# Changing a minibinder against an integron gene cassette protein

The target is a bacterial integron gene cassette protein.

Target sequence: MFQLNVSDLLASYPGDSRELAFEGEVIPGYYPDITFTSPLDFTVKLIALDDGVEVVFESLQTEVQYEGNTHTISLSNVPRTFKELYDPIAPDDIKFIEKGNIDMKEILYEEILMAIL

Starting binder: NKPPPAGEWTEEMIEAFRRAVRMMARILETGSEELFREFLRFLEENPHARFLLPIFREAQRRKAAQ

Computed backbone of the complex, before any changes:
């Protein structure tokens, strides 16, 4: 569900974009002890770059439980960059496209963890 | 570094994650350099938790911008 193929977008013009909306997504737990208490709704914009894709969370709202506390997560216009070619010296927040696919779960779970801290 | 796949978390990895999250939360709350140095040593000893470092740095940057 959260693996998105971006091969067509990579073959398009830089600046071309796609917009995707997800509603009522049920996400199995990924990190220990963090559980979702409601389905996930979010919208993303995928933007072609010369050397990758930029993923922008335009809206995301969910609720998780951690250590007995409820955390409301609300994201707006949060950009994340995926590069087409692996670079081991890239900044830590840069992700890489694998076989034309991006893993939305990876960046989503990072945003949730940061919100809990 | 990437987190372990969902089906591959051992009890040892889970405990390391729990401790790392608590350390990160406490460092952000207190600003303690000593706790941050302890966190870095912890990550050296627990390589499967090293993926947390860039996440912590970004959380720290966001808090500093508030």
């Amino acid at each position: 569900m959260f693996q998105l193929n971006v091969s067509d977008l990579l073959a398009s013009y830089p600046g071309d974009s796609r917009e995707l909306a997800f509603e009522g997504e049920v996400i199995p737990g990924y990190y220990p002890d963090i559980t979702f208490t409601s389905p996930l709704d979010f919208t993303v914009k995928l933007i072609a770059l010369d050397d990758g894709v930029e993923v922008v969370f335009e809206s995301l709202q969910t609720e998780v439980q951690y250590e007995g506390n409820t955390h409301t997560i609300s994201l707006s216009n949060v950009p994340r960059t995926f590069k087409e070619l692996y670079d081991p010296i890239a900044p830590d927040d840069i992700k890489f496209i694998e076989k034309g696919n991006i893993d939305m779960k990876e960046i989503l779970y990072e945003e949730i963890l940061m919100a809990i801290l | 570094n990437k987190p372990p796949p969902a089906g591959e978390w051992t009890e040892e990895m889970i405990e390391a994650f729990r401790r790392a999250v608590r350390m990160m939360a406490r460092i952000l709350e207190t600003g303690s350099e000593e706790l941050f140095r302890e966190f870095l040593r912890f990550l050296e000893e627990n390589p499967h938790a090293r993926f947390l470092l860039p996440i912590f740095r970004e959380a720290q940057r966001r808090k500093a911008a508030q």

Every structure and every effect on binding described here is computed, not measured.

## Round 1: F17W+R18K

In the binder's first helix, F17 rests against the target's Y31, P32 and L113, while R18 forms a salt bridge with target D33. The prediction for F17W+R18K is tighter binding, and this design becomes the incumbent. W17 reaches target Y31, P32, D33, I34 and Y66, K18 keeps the bridge, and binder V21 now meets target L113. The larger ring plausibly covers more nonpolar surface, though neither change is tested alone.

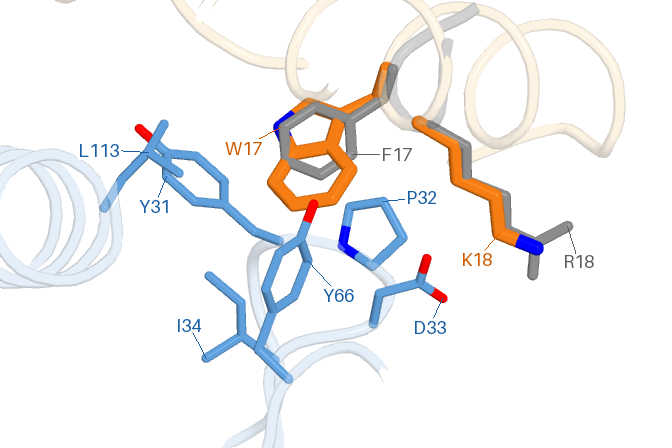
F17W+R18K beside target Y31, P32, D33, I34, Y66 and L113, with old side chains gray, new ones orange and target residues blue. The close-ups each come from a single predicted structure, whose polar contacts are dashed; some don't hold up in repeat predictions, and the text doesn't count them.

## Round 2: W9M

W9, in the binder's opening loop, lies against target P32. W9M is predicted to bind more loosely than the incumbent. M9 makes no lasting contact, suggesting that a flexible chain cannot replace a broad ring against proline.

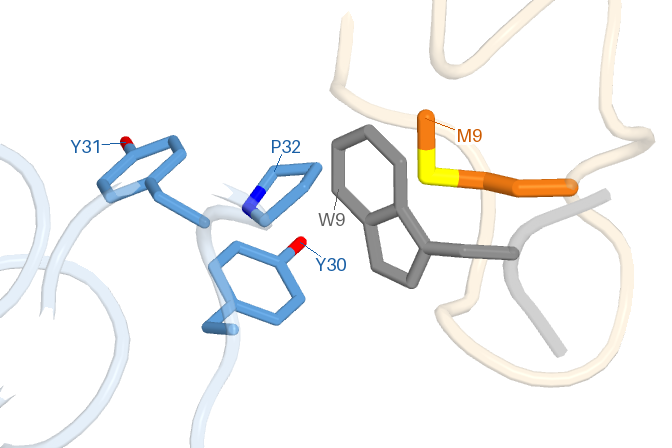
W9M near target Y30, Y31 and P32.

## Round 3: P4Y+E58K

Binder loop residue P4 grazes target Y30; E58, in the third helix, touches target M114 and sits near the like-charged D93. With P4Y+E58K, predicted binding goes down. Y4 hydrogen-bonds to target D103, and K58 bridges to target E110 but approaches the positive R80 and K95. New repulsion may outweigh these gains, as may binder V21 and I55 losing target L113 and M114, respectively.

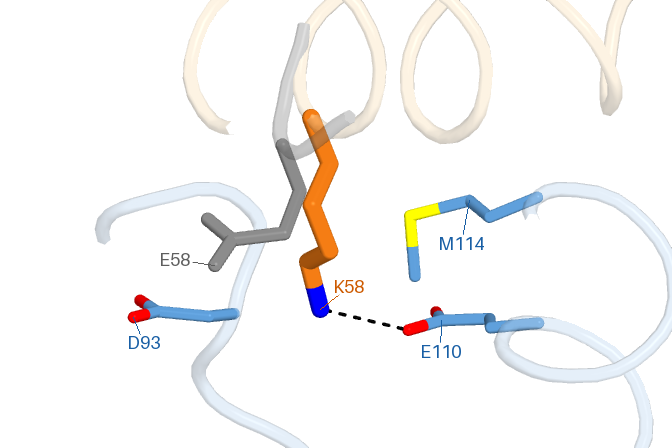
E58K with target D93, E110 and M114.

## Round 4: R22S

R22, in the binder's first helix, forms a salt bridge with target E67. The binder bearing R22S is expected to hold about as tightly as the incumbent, which stays. S22 has no stable partner, so the bridge seems dispensable, as solvent-exposed ones often are.

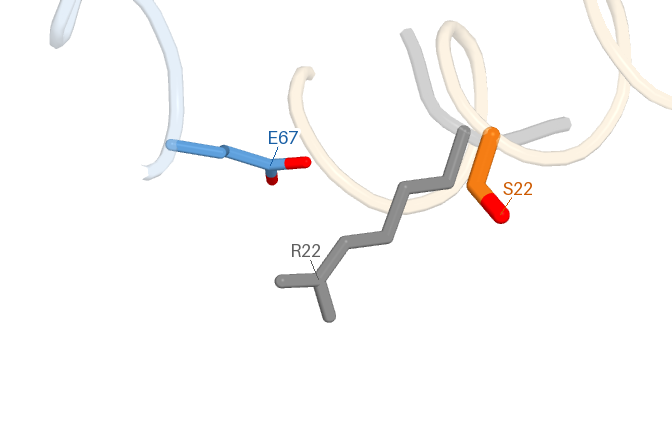
R22S near target E67.

## Round 5: I14L+R22Y

The binder's first helix meets target P32 through I14 and target E67 through R22. I14L+R22Y is modelled as a weaker binder. L14 still touches the proline, while Y22 finds no partner. Since the bridge looked dispensable, leucine's shape is a suspect, but tyrosine could carry its own cost.

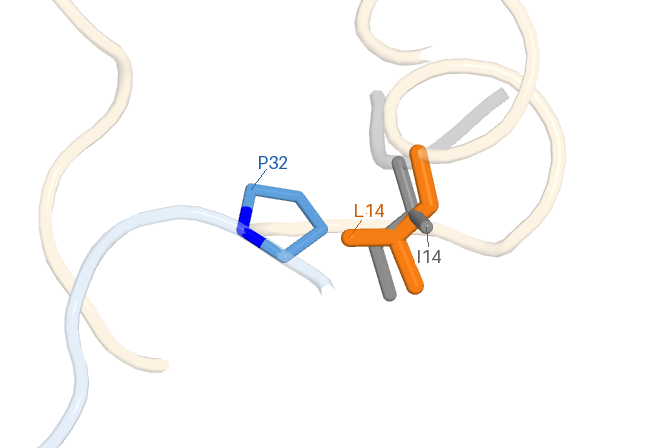
I14L against target P32.

## Round 6: A25Y+F51V

Binder A25, in the first helix, brushes target L117, and F51, in the third, leans on target Y31. A25Y+F51V brings a large predicted impairment. Y25 reaches target Y66 and L117, but V51 loses contact. Binder W17 leaves target I34 and Y66, and K18 loses its bridge. Crowding at 25 or a gap at 51 could be responsible.

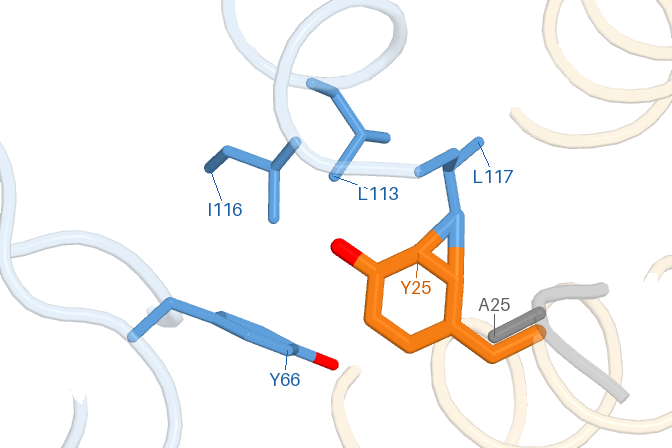
A25Y among target Y66, L113, I116 and L117.

## Round 7: I55L

From the binder's third helix, I55 touches target E110, L113 and M114. For I55L, the computed call is no difference, and the incumbent stays. L55 retains only target E110, but binder W17 picks up target L113, perhaps compensating.

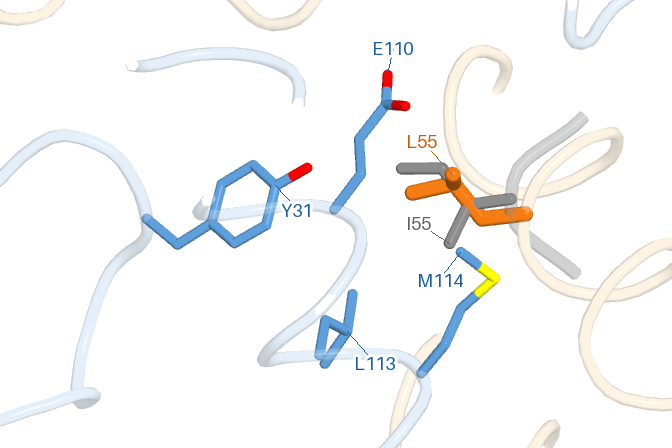
I55L with target Y31, E110, L113 and M114.

## Round 8: F51M+R62I

In the binder's third helix, F51 contacts target Y31, while R62 bridges to target E111, touches M114 and lies near the positive R80. F51M+R62I is predicted to bind far more loosely. The modelled placement is too uncertain to read contacts from, so neither the lost ring nor the lost charge can be singled out.

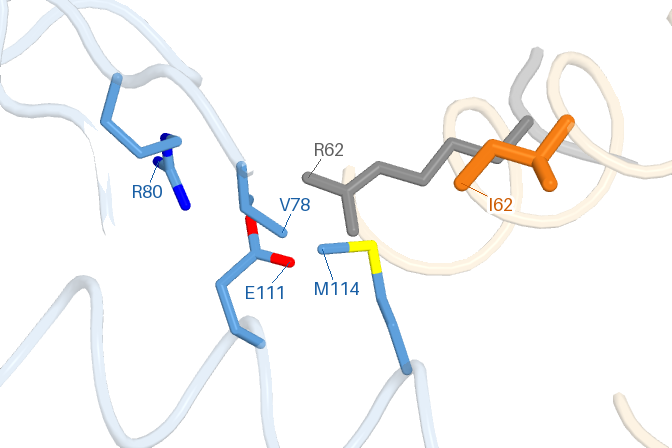
R62I near target V78, R80, E111 and M114.

## Round 9: V21S+R57I

Binder V21, in the first helix, sits against target L113; R57, in the third, has no regular partner. With V21S+R57I, expected binding falls. S21 trades that contact for a hydrogen bond to target Y66, and I57 stays unengaged. Losing nonpolar packing at 21 is a plausible cause, though not isolated.

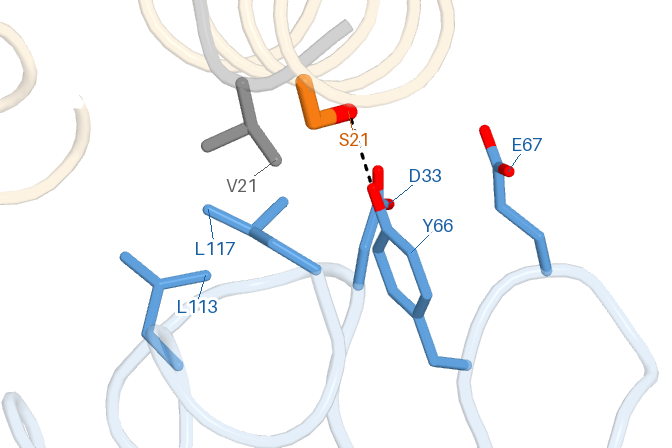
V21S among target D33, Y66, E67, L113 and L117.

## Round 10: R22Y+E58N

Binder R22 pairs with target E67, and E58 touches target M114 near D93. The binder bearing R22Y+E58N is predicted to engage about as tightly as the incumbent and is not kept. Y22 is unpartnered, while N58 contacts target D93 and M114. Either both changes matter little, or relieving repulsion offsets a cost at 22.

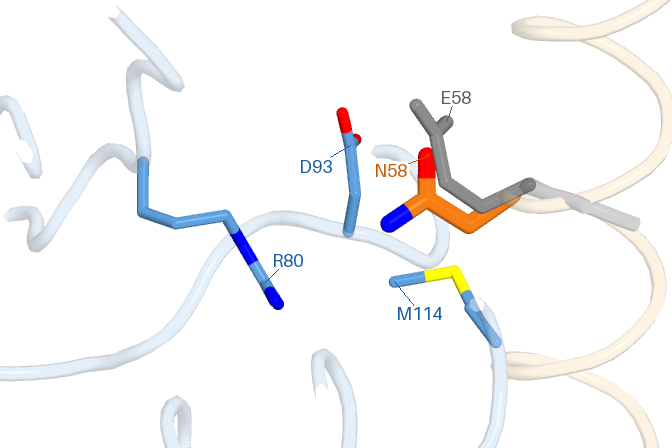
E58N with target R80, D93 and M114.

## Round 11: A6E+A25N

Binder A6, in the loop, skims target Y30, as A25 does target L117. A6E+A25N is computed to be roughly neutral, leaving the incumbent in place. E6 lies against target Y30 and bridges to K105, and N25 meets target L117. Binder V21 loses target L113, which may cancel any gain.

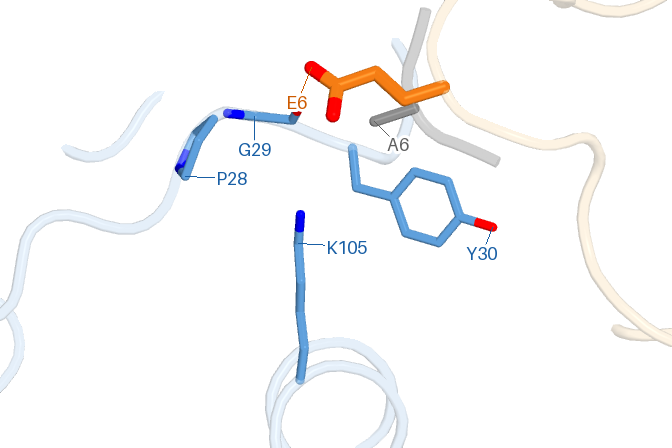
A6E near target P28, G29, Y30 and K105.

## Round 12: E58L

Binder E58 places a negative charge near target D93 while touching M114. E58L is a predicted improvement and becomes the incumbent. L58 nestles against both residues, and binder R61 gains a bridge to target D93, although R62 leaves target M114. Leucine likely removes repulsion while offering the methionine a nonpolar partner; the neutral result with asparagine hints that removing charge is not enough.

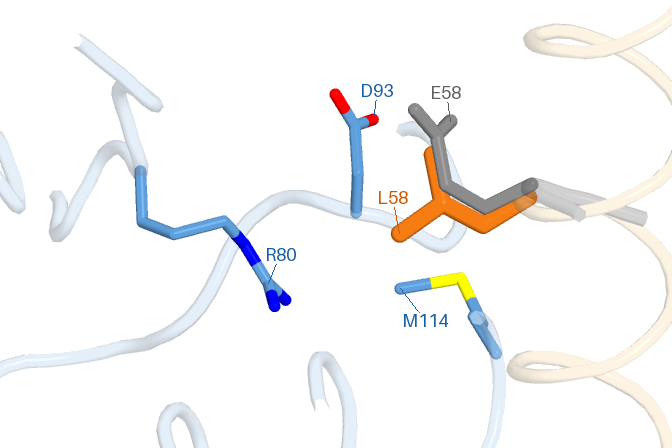
E58L with target R80, D93 and M114.

## Round 13: W9Y+I14L

Binder W9 and I14 both touch target P32. The computed call on W9Y+I14L is worse. Y9 and L14 both keep that contact, so the contacts alone do not explain the drop.

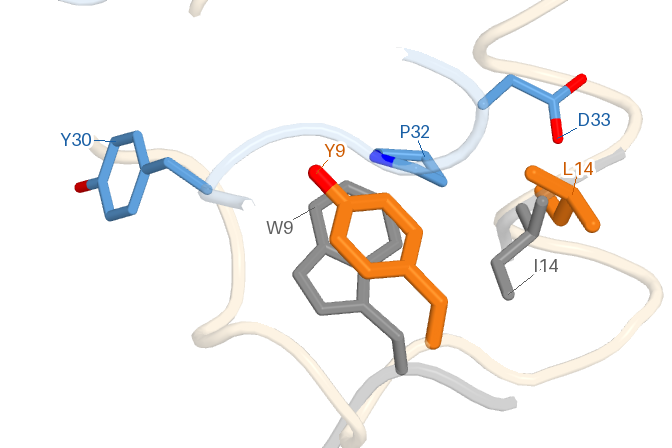
W9Y+I14L near target Y30, P32 and D33.

## Round 14: A25V

In the incumbent, binder A25 rests against target L117. A25V is predicted to bind less tightly. V25 keeps the contact and the binder's loop gains others with target Y30, but binder P3 loses target Y31 and V21 loses target L113. Valine's branching, awkward in helices, may disturb the fit.

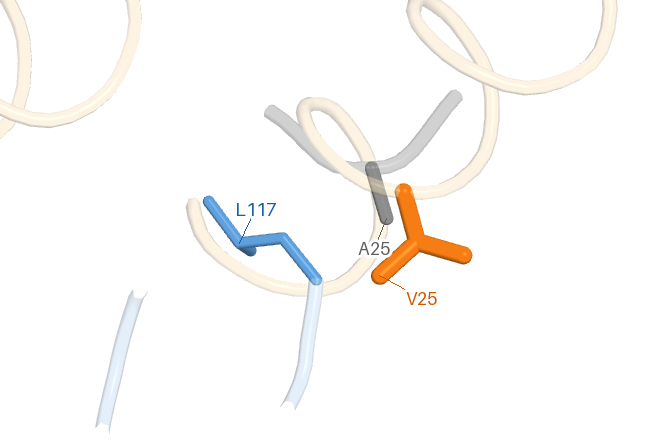
A25V beside target L117.

## Round 15: W17I+L58K

Binder W17 spans target Y31, P32, I34, Y66 and L113, while L58 meets target D93 and M114. With W17I+L58K, predicted binding drops sharply. I17 keeps only target P32; K58 bridges to target D93 but presses against the positive R80. Lost aromatic coverage and charge repulsion could both contribute.

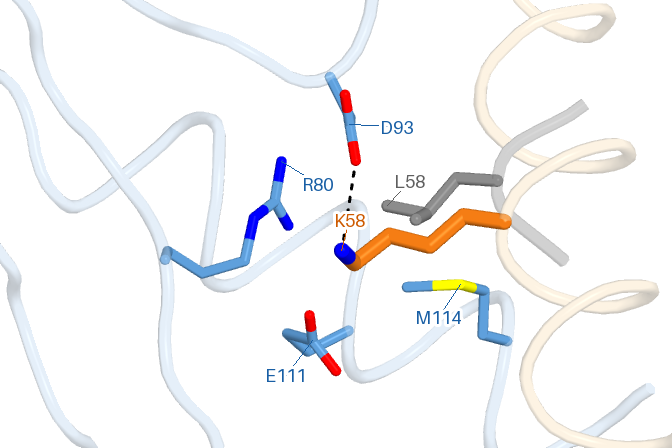
L58K with target R80, D93, E111 and M114.

## Round 16: L28F+L52I

Binder L28, in the first helix, contacts target L117, and L52, in the third, grazes target L113. The binder bearing L28F+L52I is expected to engage less tightly. F28 keeps its partner, but I52 has none. Binder W17 loses target I34 and Y66, and I55 loses target M114, suggesting that the helices shift unfavorably.

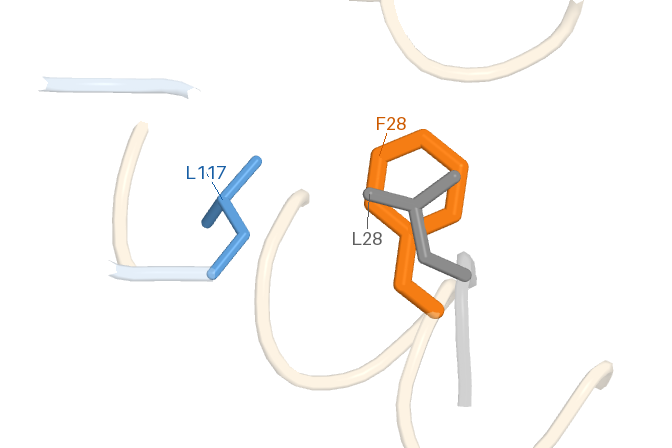
L28F beside target L117.

## Round 17: V21E

Binder V21 now touches target Y66 and L113. V21E is modelled as a much weaker binder. E21 hydrogen-bonds to target Y66 and reaches L117, leaving L113. Partly burying a charge among nonpolar residues likely costs more than the bond repays, consistent with the milder drop in the serine round.

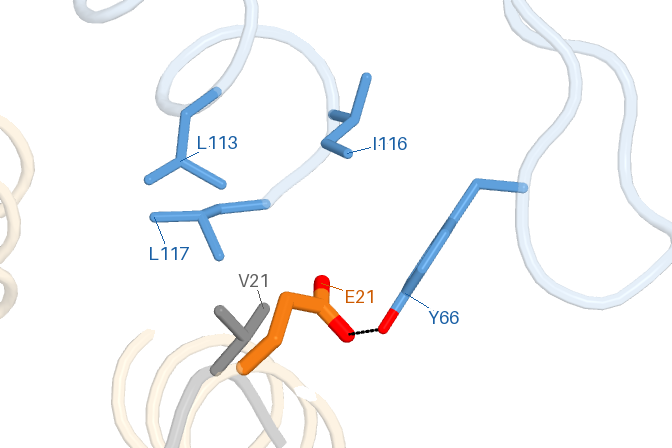
V21E among target Y66, L113, I116 and L117.

## Round 18: L28E+L58F

Binder L28 covers target L117, and L58 touches target D93 and M114. L28E+L58F is a predicted impairment. E28 scarcely reaches its partner, F58 adds a contact with target R80, and binder V21 loses target L113. Either lost nonpolar packing at 28 or excess bulk at 58 could explain it.

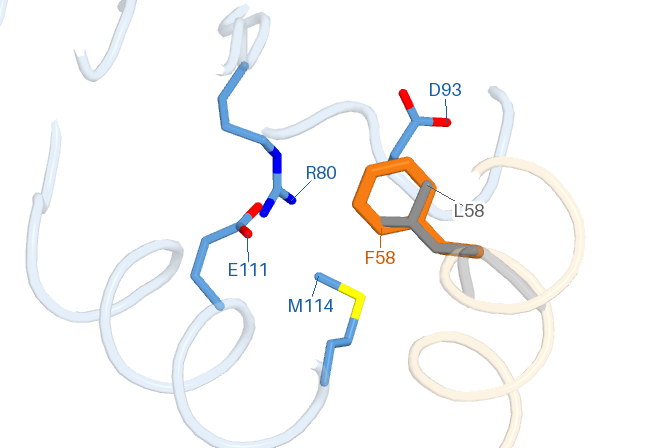
L58F with target R80, D93, E111 and M114.

## Round 19: W9Y

Binder W9 lies against target P32. For W9Y alone, the predicted call is worse. Y9 touches target Y30, Y31 and P32 and hydrogen-bonds to the Y30 backbone, yet binder W17 loses target I34 and Y66. Tryptophan may seat this region better, and W9Y could account for round 13 without I14L.

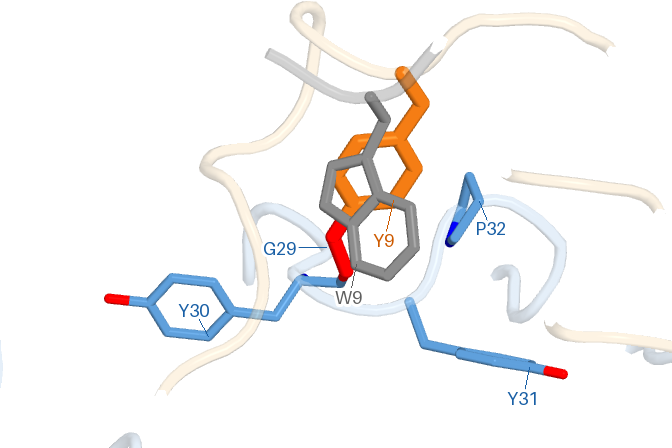
W9Y near target G29, Y30, Y31 and P32.

## The final design

The best design carries F17W+R18K+E58L. It has a confidently modelled interface and is predicted to bind far better than the start.

Final binder: NKPPPAGEWTEEMIEAWKRAVRMMARILETGSEELFREFLRFLEENPHARFLLPIFRLAQRRKAAQ

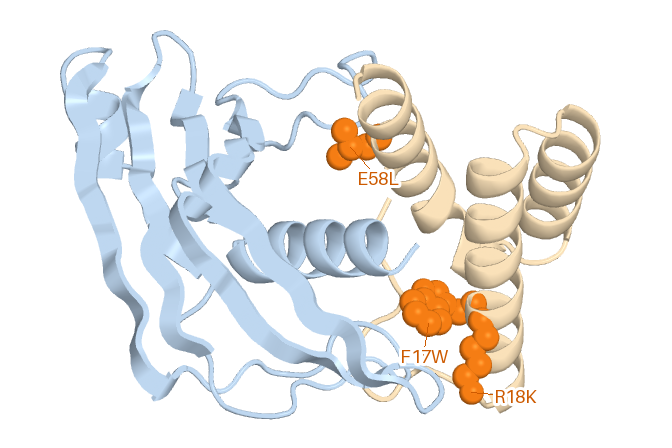
The final complex, with the target pale blue, the binder pale orange and the changed side chains as orange spheres.

## What this target wants

The predictions favor broad nonpolar coverage of the target's Y31–I34 loop and Y66, with tryptophans at binder positions 9 and 17 and, less certainly, isoleucine at 14 and phenylalanine at 51. Near target L113, M114 and L117, they favor aliphatic binder residues: valine at 21, alanine at 25, leucine at 28 and 58, and isoleucine or leucine at 55.

Binder K18, R61 and R62 complement target D33, D93 and E111, though their individual worth is untested, while the bridge from binder R22 appears optional. The predictions argue against charge at binder positions 21 and 58, valine at 25, and smaller replacements for the aromatic residues, although several of these warnings rest on paired changes. An added hydrogen bond or salt bridge seems not to pay when it disturbs the nonpolar fit.